Antibody Fv design against a Dietzia HNH endonuclease family protein

The target is an HNH endonuclease family protein from Dietzia (residues unprefixed): MDRSAAGCEVSTGILVDPYTGRLVDAGVTGVRGIHVDHIYPLAAAWDLGAWRWRPERRAAFANDVDRNLLAVIGSVNSAKGDATPEDWMPPDVARHCFYAARYLTAAIAYGLPVTNADHQVLAKAVSRCPVGD

Starting Fv (heavy chain H: and light chain L:, each numbered sequentially): VH: QVQLQQSGAELVRPGASVTLSCKASGYTFTPRAMHWVKQTPVHGLEWIGTIRPGSGYTAYNQKFKGKAILTAGKSSSTAYMELRSLTSEDSAVYYCTGEYNDGLYWGQGTLVTVSA VL: DVVMTQTPLSLPVSLGDQASISCRSSQSLSDIFRFNALHWYLQKPGQSPNLLIYKISNRASGVPDRFSGSGSGTDFTLKISRVEAEDLGVYFCSQSGSFPLTFGGGTKLEIK

In silico complex, binder last:
Amino acid sequence: MDRSAAGCEVSTGILVDPYTGRLVDAGVTGVRGIHVDHIYPLAAAWDLGAWRWRPERRAAFANDVDRNLLAVIGSVNSAKGDATPEDWMPPDVARHCFYAARYLTAAIAYGLPVTNADHQVLAKAVSRCPVGD
Amino acid sequence: QVQLQQSGAELVRPGASVTLSCKASGYTFTPRAMHWVKQTPVHGLEWIGTIRPGSGYTAYNQKFKGKAILTAGKSSSTAYMELRSLTSEDSAVYYCTGEYNDGLYWGQGTLVTVSA
Amino acid sequence: DVVMTQTPLSLPVSLGDQASISCRSSQSLSDIFRFNALHWYLQKPGQSPNLLIYKISNRASGVPDRFSGSGSGTDFTLKISRVEAEDLGVYFCSQSGSFPLTFGGGTKLEIK
Repeated sequence: MDRSAAGCEVSTGILVDPYTGRLVDAGVTGVRGIHVDHIYPLAAAWDLGAWRWRPERRAAFANDVDRNLLAVIGSVNSAKGDATPEDWMPPDVARHCFYAARYLTAAIAYGLPVTNADHQVLAKAVSRCPVGD
Repeated sequence: QVQLQQSGAELVRPGASVTLSCKASGYTFTPRAMHWVKQTPVHGLEWIGTIRPGSGYTAYNQKFKGKAILTAGKSSSTAYMELRSLTSEDSAVYYCTGEYNDGLYWGQGTLVTVSA
Repeated sequence: DVVMTQTPLSLPVSLGDQASISCRSSQSLSDIFRFNALHWYLQKPGQSPNLLIYKISNRASGVPDRFSGSGSGTDFTLKISRVEAEDLGVYFCSQSGSFPLTFGGGTKLEIK
């Protein structure tokens, strides 16, 4: 981040939303217009087994920047809510491979289940992934 | 807003089973957890368990494992609770609830009376 | 299991009085998945419980501003600034930061 004259300016000024591919001017939307999304949602994780975890493991999951966090457009995040892949996938089909890979990575790393219905959606999305990338 | 309509009162014999239903409207059934709660004068409000309707995944209070079975129909927006091997201890008002902002919205309750 | 302890069990008041109800949890309700997971309900005679306050201090839709919630850690309070007849009934606190979900024993708000 470039901290020149304004002290808070982003050096690029523009973010590409990972779920829609839309360009977002961070200077116009402000912090409120950009949310941090949990790819595998916290509410879903809780319901599917995280309520049994120790608090430290729950904190690790909630703060796992590398595996489970994305900066996204707030309206897209609100539309996703706590939905799993059966009920919500990124609006841009070109983003489905990326999303499925990230969702499955978070699930595997934390031993979280993937339901039969979610698996069917994720498997279809993974089938669109390029080989060897 | 959220509307939870529960099935009518039940008068049942000891040893029988009964299935209570709870139909949700006013929001998508799938993304919300649904809970069942028992109310008696002696024990107050007791959480029986929860179901996430989309996945069918459940969590139960240890006290009610084997007594209650939670299921849900996603397309019908209906949650179900089967109470098995009924005894007089199971006579109570049973509520379904829907979770919104971590708070609970309650159905009108179903009276179950277990009588010989 | 998280034990929820309410005091008082019975709270006689005159209309127009301020009322204050205490709820204490046996452990902190500050989990990162389910933070501020303390809620208040009112059950009027013959009715199901109705949500008043969620996440310690947020009023549910349609709840008058004479109701307020506060607290942190293990100690929580519901206040009614000026009691009206429609406020009478049994108040329950609950926690949703841990399964099993647990409820306080209730506080009956009644006329002196």

All structures and outcomes here are computed predictions, with no measurements behind them.

Q: How do aspartate in place of H:Ser55 and asparagine in place of H:Tyr57 affect affinity?

A: Predicted affinity falls sharply, so the starting design remains the running best. H:Tyr57 rests against the target's Asp47 and Leu48, while H:Ser55 grazes Leu48 and Thr115. The variant cannot be placed reliably. Losing the ring or adding an acid near an acidic surface could be responsible.

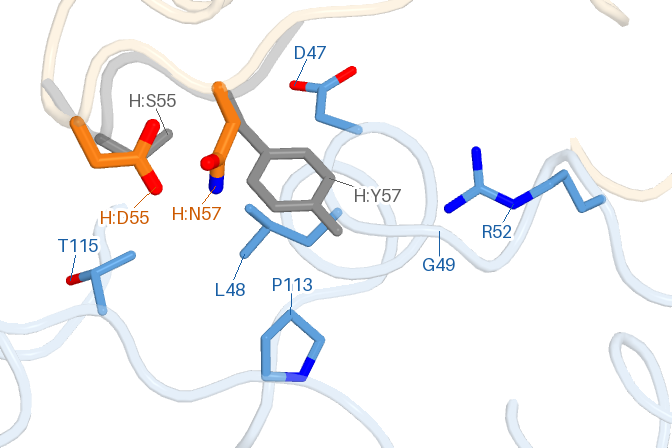
H:Asp55 and H:Asn57 overlaid on the earlier pose near Asp47 and Leu48, with old side chains gray, new ones orange and target residues blue. These views use one predicted model apiece and draw its polar contacts as dashes; the discussion ignores those that don't recur across predictions.

Q: Do asparagine in place of H:Pro31, glutamate in place of H:Ala33 and asparagine in place of H:Tyr57 damage the interface?

A: Yes, predicted binding suffers greatly, and no dependable pose emerges. The tyrosine ring is again removed, and glutamate may be repelled by Asp47, which H:Ala33 lightly touches.

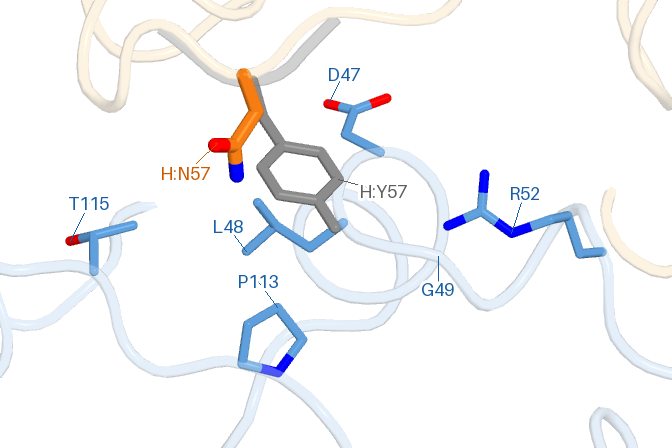
H:Asn57 overlaid on the earlier pose near Asp47 and Leu48.

Q: What happens to complex formation with glutamine in place of H:Ser55 and leucine in place of L:Phe99?

A: It is predicted to stay about the same, and neither replacement is kept. Glutamine hydrogen-bonds to Thr84 and packs against Thr115. Leucine retains the phenylalanine's contact with Trp51 but not Trp46, and the H:Arg32 salt bridge to Asp82 disappears. Gains and losses may cancel.

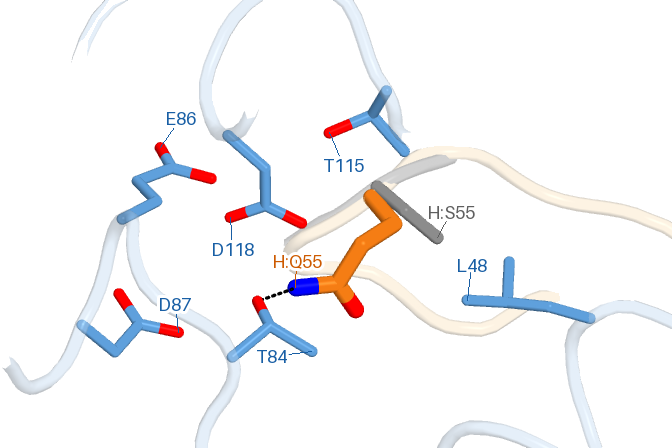
H:Gln55 with Thr84 and Thr115.

Q: What does isoleucine in place of L:Phe33 do to affinity?

A: Predicted affinity increases, making this the running best. Isoleucine keeps the ring's contacts with Leu42, Trp46 and Arg58 but gives up Ala50, Phe61 and Ala62. Contacts alone do not explain the gain; a compact hydrophobic side chain may fit more comfortably.

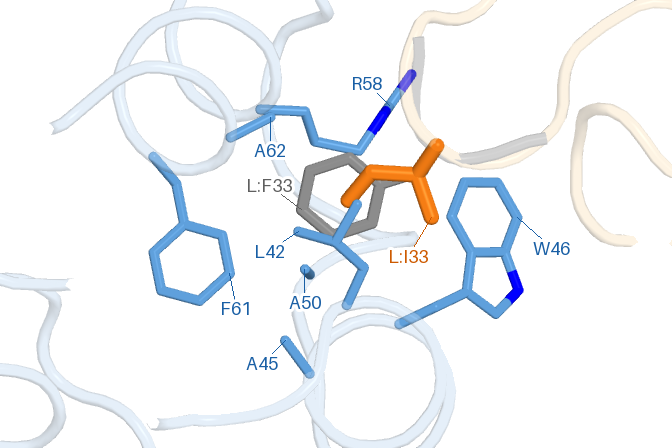
L:Ile33 with Leu42, Trp46 and Arg58.

Q: Is the interface harmed by arginine in place of H:Pro31, alanine in place of L:Gly97 and tyrosine in place of L:Phe99?

A: No, binding is expected to benefit, and all three are carried forward. Where proline has no lasting contact, arginine forms a salt bridge with Asp82 and lies against Ala83 and Asp87. Tyrosine preserves the packing against Trp46 and Trp51 and adds a hydrogen bond to Trp46, which alanine, like glycine, only grazes. Together these seem to outweigh lost packing of H:Arg32 against Asp82 and L:Asp31 against Arg58.

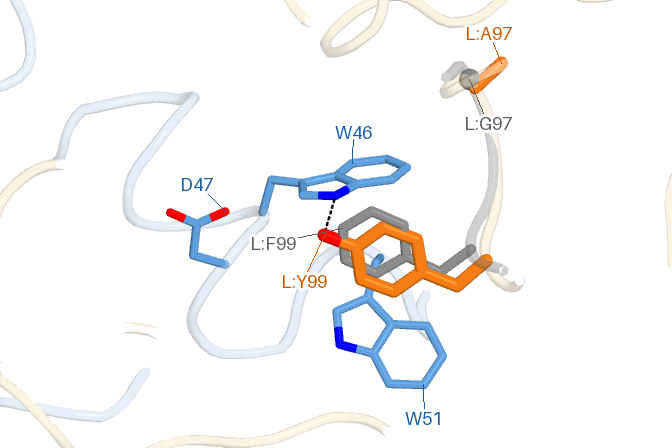
L:Tyr99 and L:Ala97 with Trp46 and Trp51.

Q: How does complex formation respond to lysine in place of H:Ser55 and arginine in place of L:Ser98?

A: Little change is predicted, so the running best stands. Lysine goes beyond serine's Thr115 contact, making salt bridges to Glu86 and Asp118 and a hydrogen bond to Thr84. However, L:Arg98 brings positive charge near Arg58, and H:Arg31 loses its bridge to Asp82, perhaps offsetting those gains.

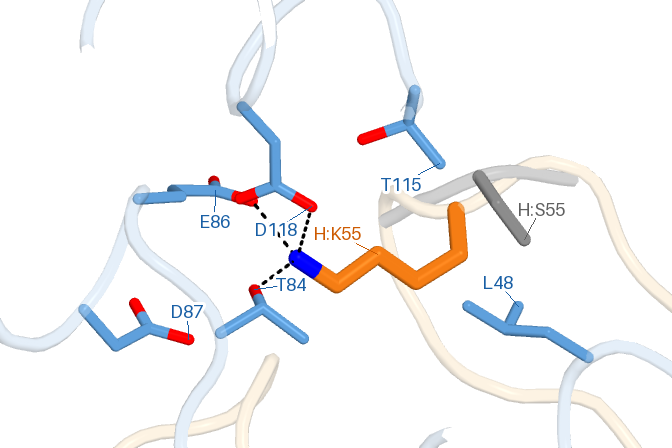
H:Lys55 with Thr84, Glu86 and Asp118.

Q: How does affinity respond to tyrosine in place of H:Ala59, valine in place of L:Arg34 and methionine in place of L:Ala97?

A: Predicted affinity drops steeply, leaving no trustworthy pose. In the running best, H:Ala59 meets Trp51, L:Arg34 meets Trp46 and L:Ala97 skims Trp46. Enlarging the alanines may crowd these tryptophans, while valine may offer too little reach.

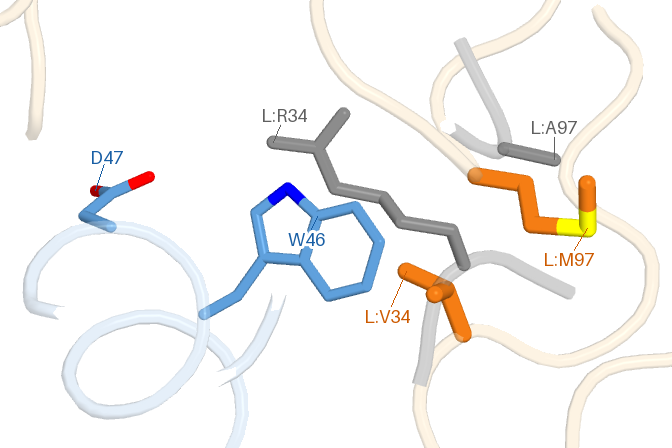
L:Val34 and L:Met97 with Trp46 and Asp47.

Q: Does arginine in place of H:Tyr57 damage the interface?

A: Yes, predicted binding suffers severely. Tyrosine packs against Asp47 and Leu48 and hydrogen-bonds to the target's Trp51 and Arg52; arginine keeps only Leu48. H:Arg52 also loses contact with Ala44, and H:Lys74 its bridge to Glu86. This lone replacement suggests that tyrosine's combination of ring and hydroxyl matters here.

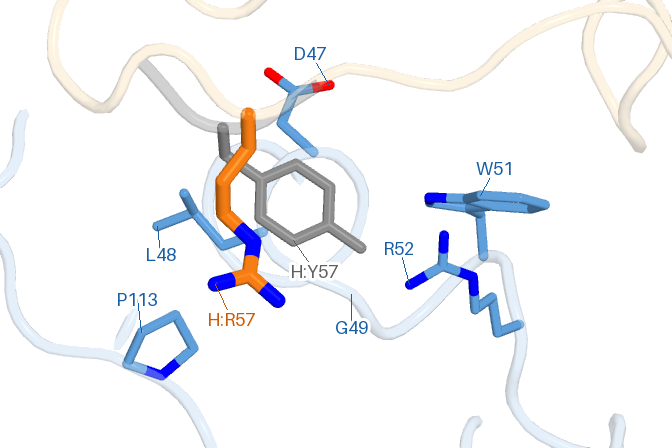
H:Arg57 with the target's Asp47, Leu48, Trp51 and Arg52.

Q: What do asparagine in place of H:Thr28 and threonine in place of L:Arg34 mean for complex formation?

A: It is predicted to be strongly disfavoured. Asparagine turns a faint contact with Asp87 into a hydrogen bond, and threonine meets Trp46 as arginine does, so the contacts leave this result unexplained.

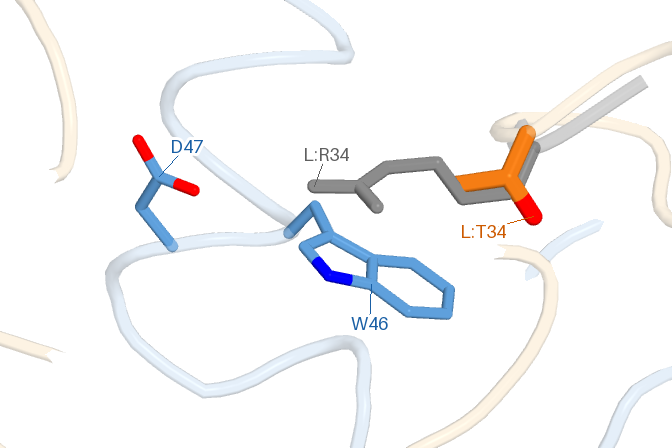
L:Thr34 with Trp46 and Asp47.

Q: What is the effect on affinity of aspartate in place of L:Ile33 and leucine in place of L:Ala97?

A: Computed affinity decreases greatly, and the variant's placement is uncertain. Burying a charge where isoleucine meets Leu42 and Trp46 is probably costly, even with Arg58 nearby. Leucine's bulk beside Trp46 may also contribute.

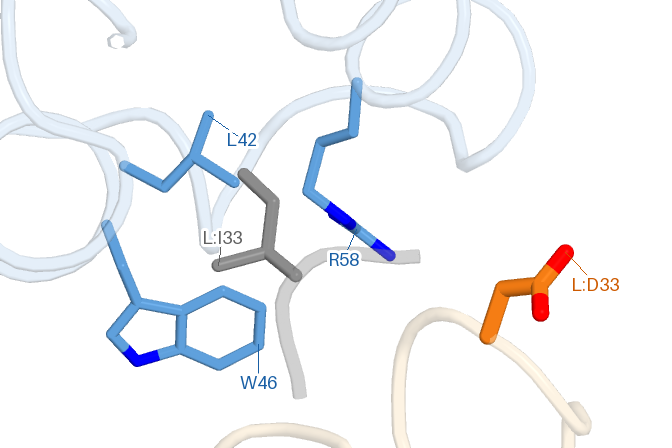
L:Asp33 overlaid on the earlier pose near Leu42, Trp46 and Arg58.

Q: Do proline in place of L:Ile32 and glycine in place of L:Phe35 harm the interface?

A: No, predicted binding improves, and both join the running best. Proline keeps isoleucine's contacts with Arg58 and Ala59 but not Ala62, while neither residue at L:35 steadily touches the target. L:Asp31 regains packing against Arg58, and H:Arg31 shifts its packing from Asp87 to Asp82. Proline and glycine alter backbone preferences, so the light-chain loop may settle better.

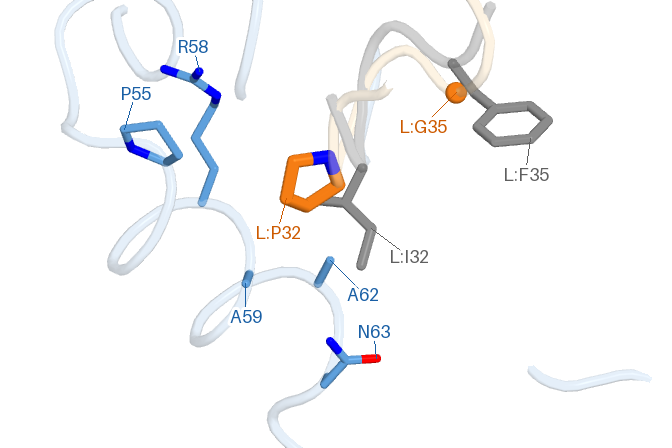
L:Pro32 and L:Gly35 with Arg58, Ala59 and Ala62.

Q: How does threonine in place of L:Ser98 affect complex formation?

A: It is predicted to be essentially unaffected, and serine stays. Both small hydroxyl residues merely brush Trp46. H:Tyr57 loses its hydrogen bond to Trp51, apparently at little cost.

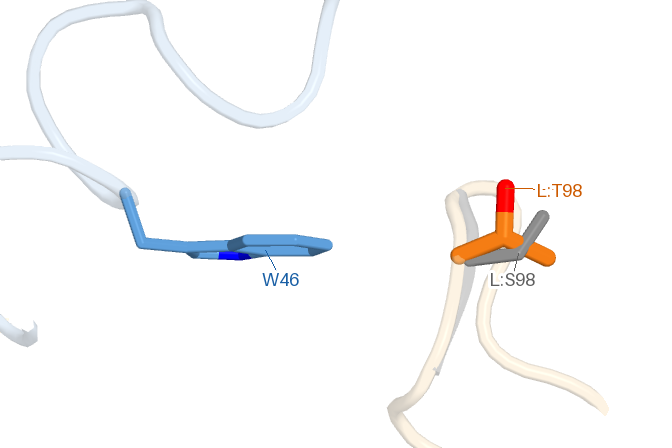
L:Thr98 with Trp46.

Q: How does isoleucine in place of H:Arg52 affect affinity?

A: Predicted affinity decreases. Arginine lies along Ala44, Asp47 and Leu48 and forms a salt bridge with Asp47, whereas isoleucine only rests against Asp47. H:Tyr57 also loses its packing against Asp47 and Leu48, suggesting that the arginine supports its neighbour. A new bridge from H:Arg31 to Asp87 does not appear to compensate.

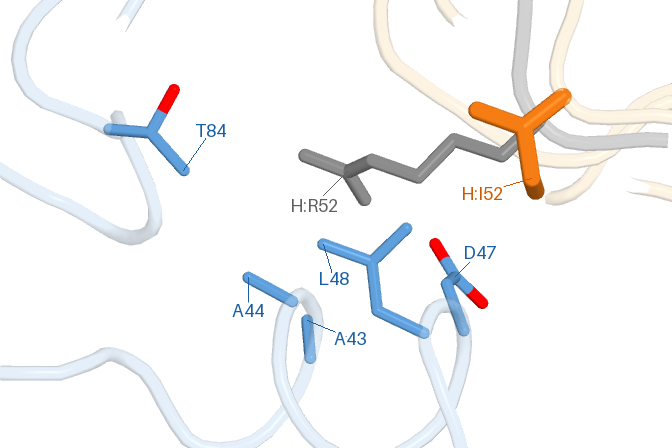
H:Ile52 with Ala44, Asp47 and Leu48.

Q: Is the interface damaged by asparagine in place of H:Ala33 and tyrosine in place of L:Arg34?

A: Yes, binding is expected to suffer badly, and no reliable pose is found. H:Ala33 makes a backbone hydrogen bond to Asp47, and L:Arg34 leans on Trp46. A bulkier shape at either site could disturb that fit.

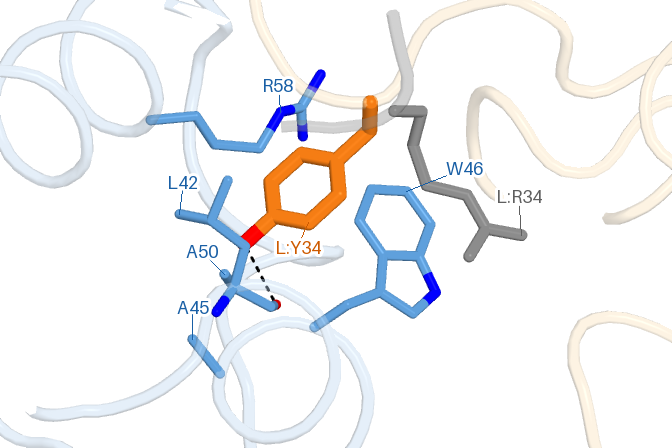
L:Tyr34 with Leu42, Trp46 and Arg58.

Q: What happens to complex formation with glutamine in place of L:Tyr99?

A: It is predicted to be disfavoured. Glutamine still meets Trp51 but loses both the packing and the hydrogen bond with Trp46, and H:Arg31 lets go of Asp82. An aromatic ring seems better able to span both tryptophans.

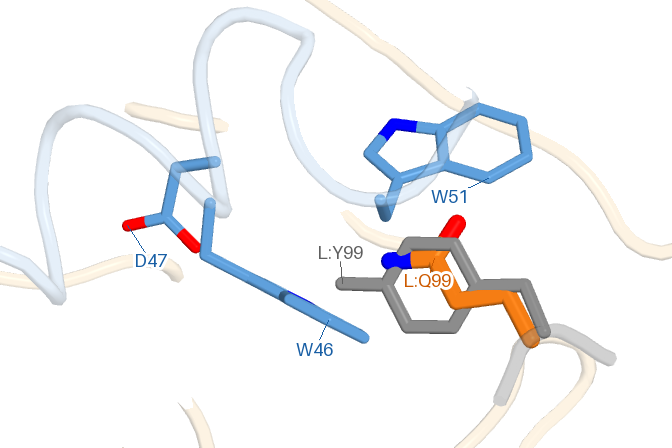
L:Gln99 with Trp46 and Trp51.

Q: What do tryptophan in place of both H:Arg52 and H:Tyr57, and threonine in place of L:Ile33, do to affinity?

A: Predicted affinity falls a long way, and the variant has no credible pose. Possible causes include losing the H:Arg52 bridge to Asp47, crowding large rings around Leu48, and putting a polar group against Leu42 and Trp46.

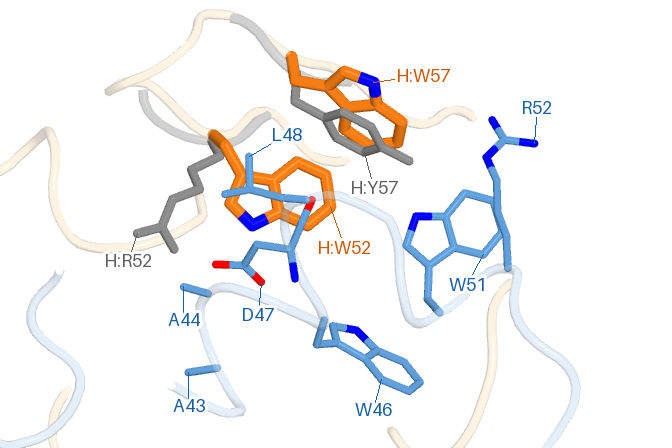
H:Trp52 and H:Trp57 overlaid on the earlier pose near Asp47, Leu48 and Trp51.

Q: Do histidine in place of H:Arg32, glutamate in place of L:Asp31 and isoleucine in place of L:Tyr99 damage the interface?

A: Yes, predicted binding suffers greatly. Histidine gives up arginine's Ala43 contact and Asp47 salt bridge, only grazing Asp82, while isoleucine keeps Trp51 but loses Trp46. Glutamate preserves the bridge to Arg58 and reaches Trp46, so the other two are likelier causes.

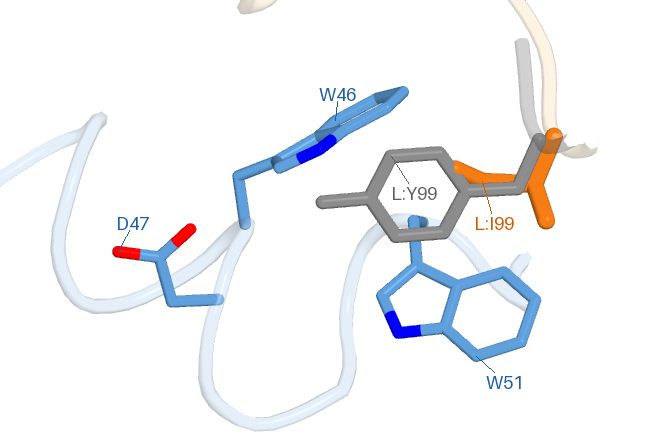
L:Ile99 with Trp46 and Trp51.

The best design overall carries H:Arg31, L:Pro32, L:Ile33, L:Gly35, L:Ala97 and L:Tyr99, and is predicted to bind far better than the start, with a confidently modelled interface: VH: QVQLQQSGAELVRPGASVTLSCKASGYTFTRRAMHWVKQTPVHGLEWIGTIRPGSGYTAYNQKFKGKAILTAGKSSSTAYMELRSLTSEDSAVYYCTGEYNDGLYWGQGTLVTVSA VL: DVVMTQTPLSLPVSLGDQASISCRSSQSLSDPIRGNALHWYLQKPGQSPNLLIYKISNRASGVPDRFSGSGSGTDFTLKISRVEAEDLGVYFCSQSASYPLTFGGGTKLEIK

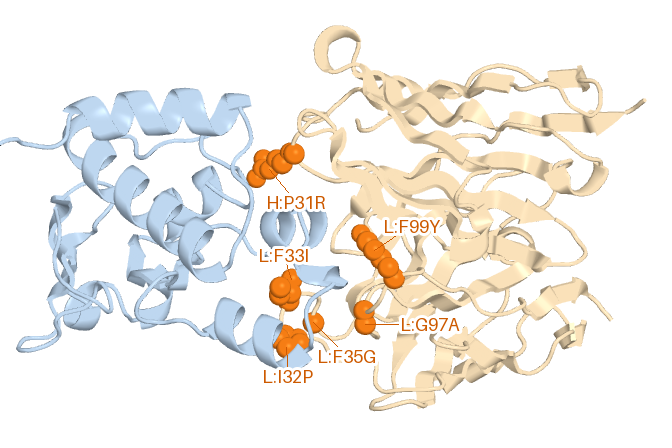
The final complex, target pale blue and binder pale orange, with side chains that differ from the start as orange spheres.

The predictions favour complementary charges: H:Arg32 and H:Arg52 at Asp47, H:Arg31 at Asp82, H:Lys74 at Glu86, and L:Asp31 at Arg58. They also favour tyrosine at H:57, against Asp47 and Leu48, and at L:99, across Trp46 and Trp51, with a compact hydrophobic residue at L:33 beside Leu42. Proline at L:32 and glycine at L:35 are supported only as a pair.

They argue against removing either tyrosine or H:Arg52. Less certainly, because those replacements come in groups, they discourage polar residues at L:33, replacing L:Arg34, and enlarging H:Ala33, H:Ala59 or L:Ala97. Extra contacts alone, such as those made from H:55, do not ensure better predicted binding.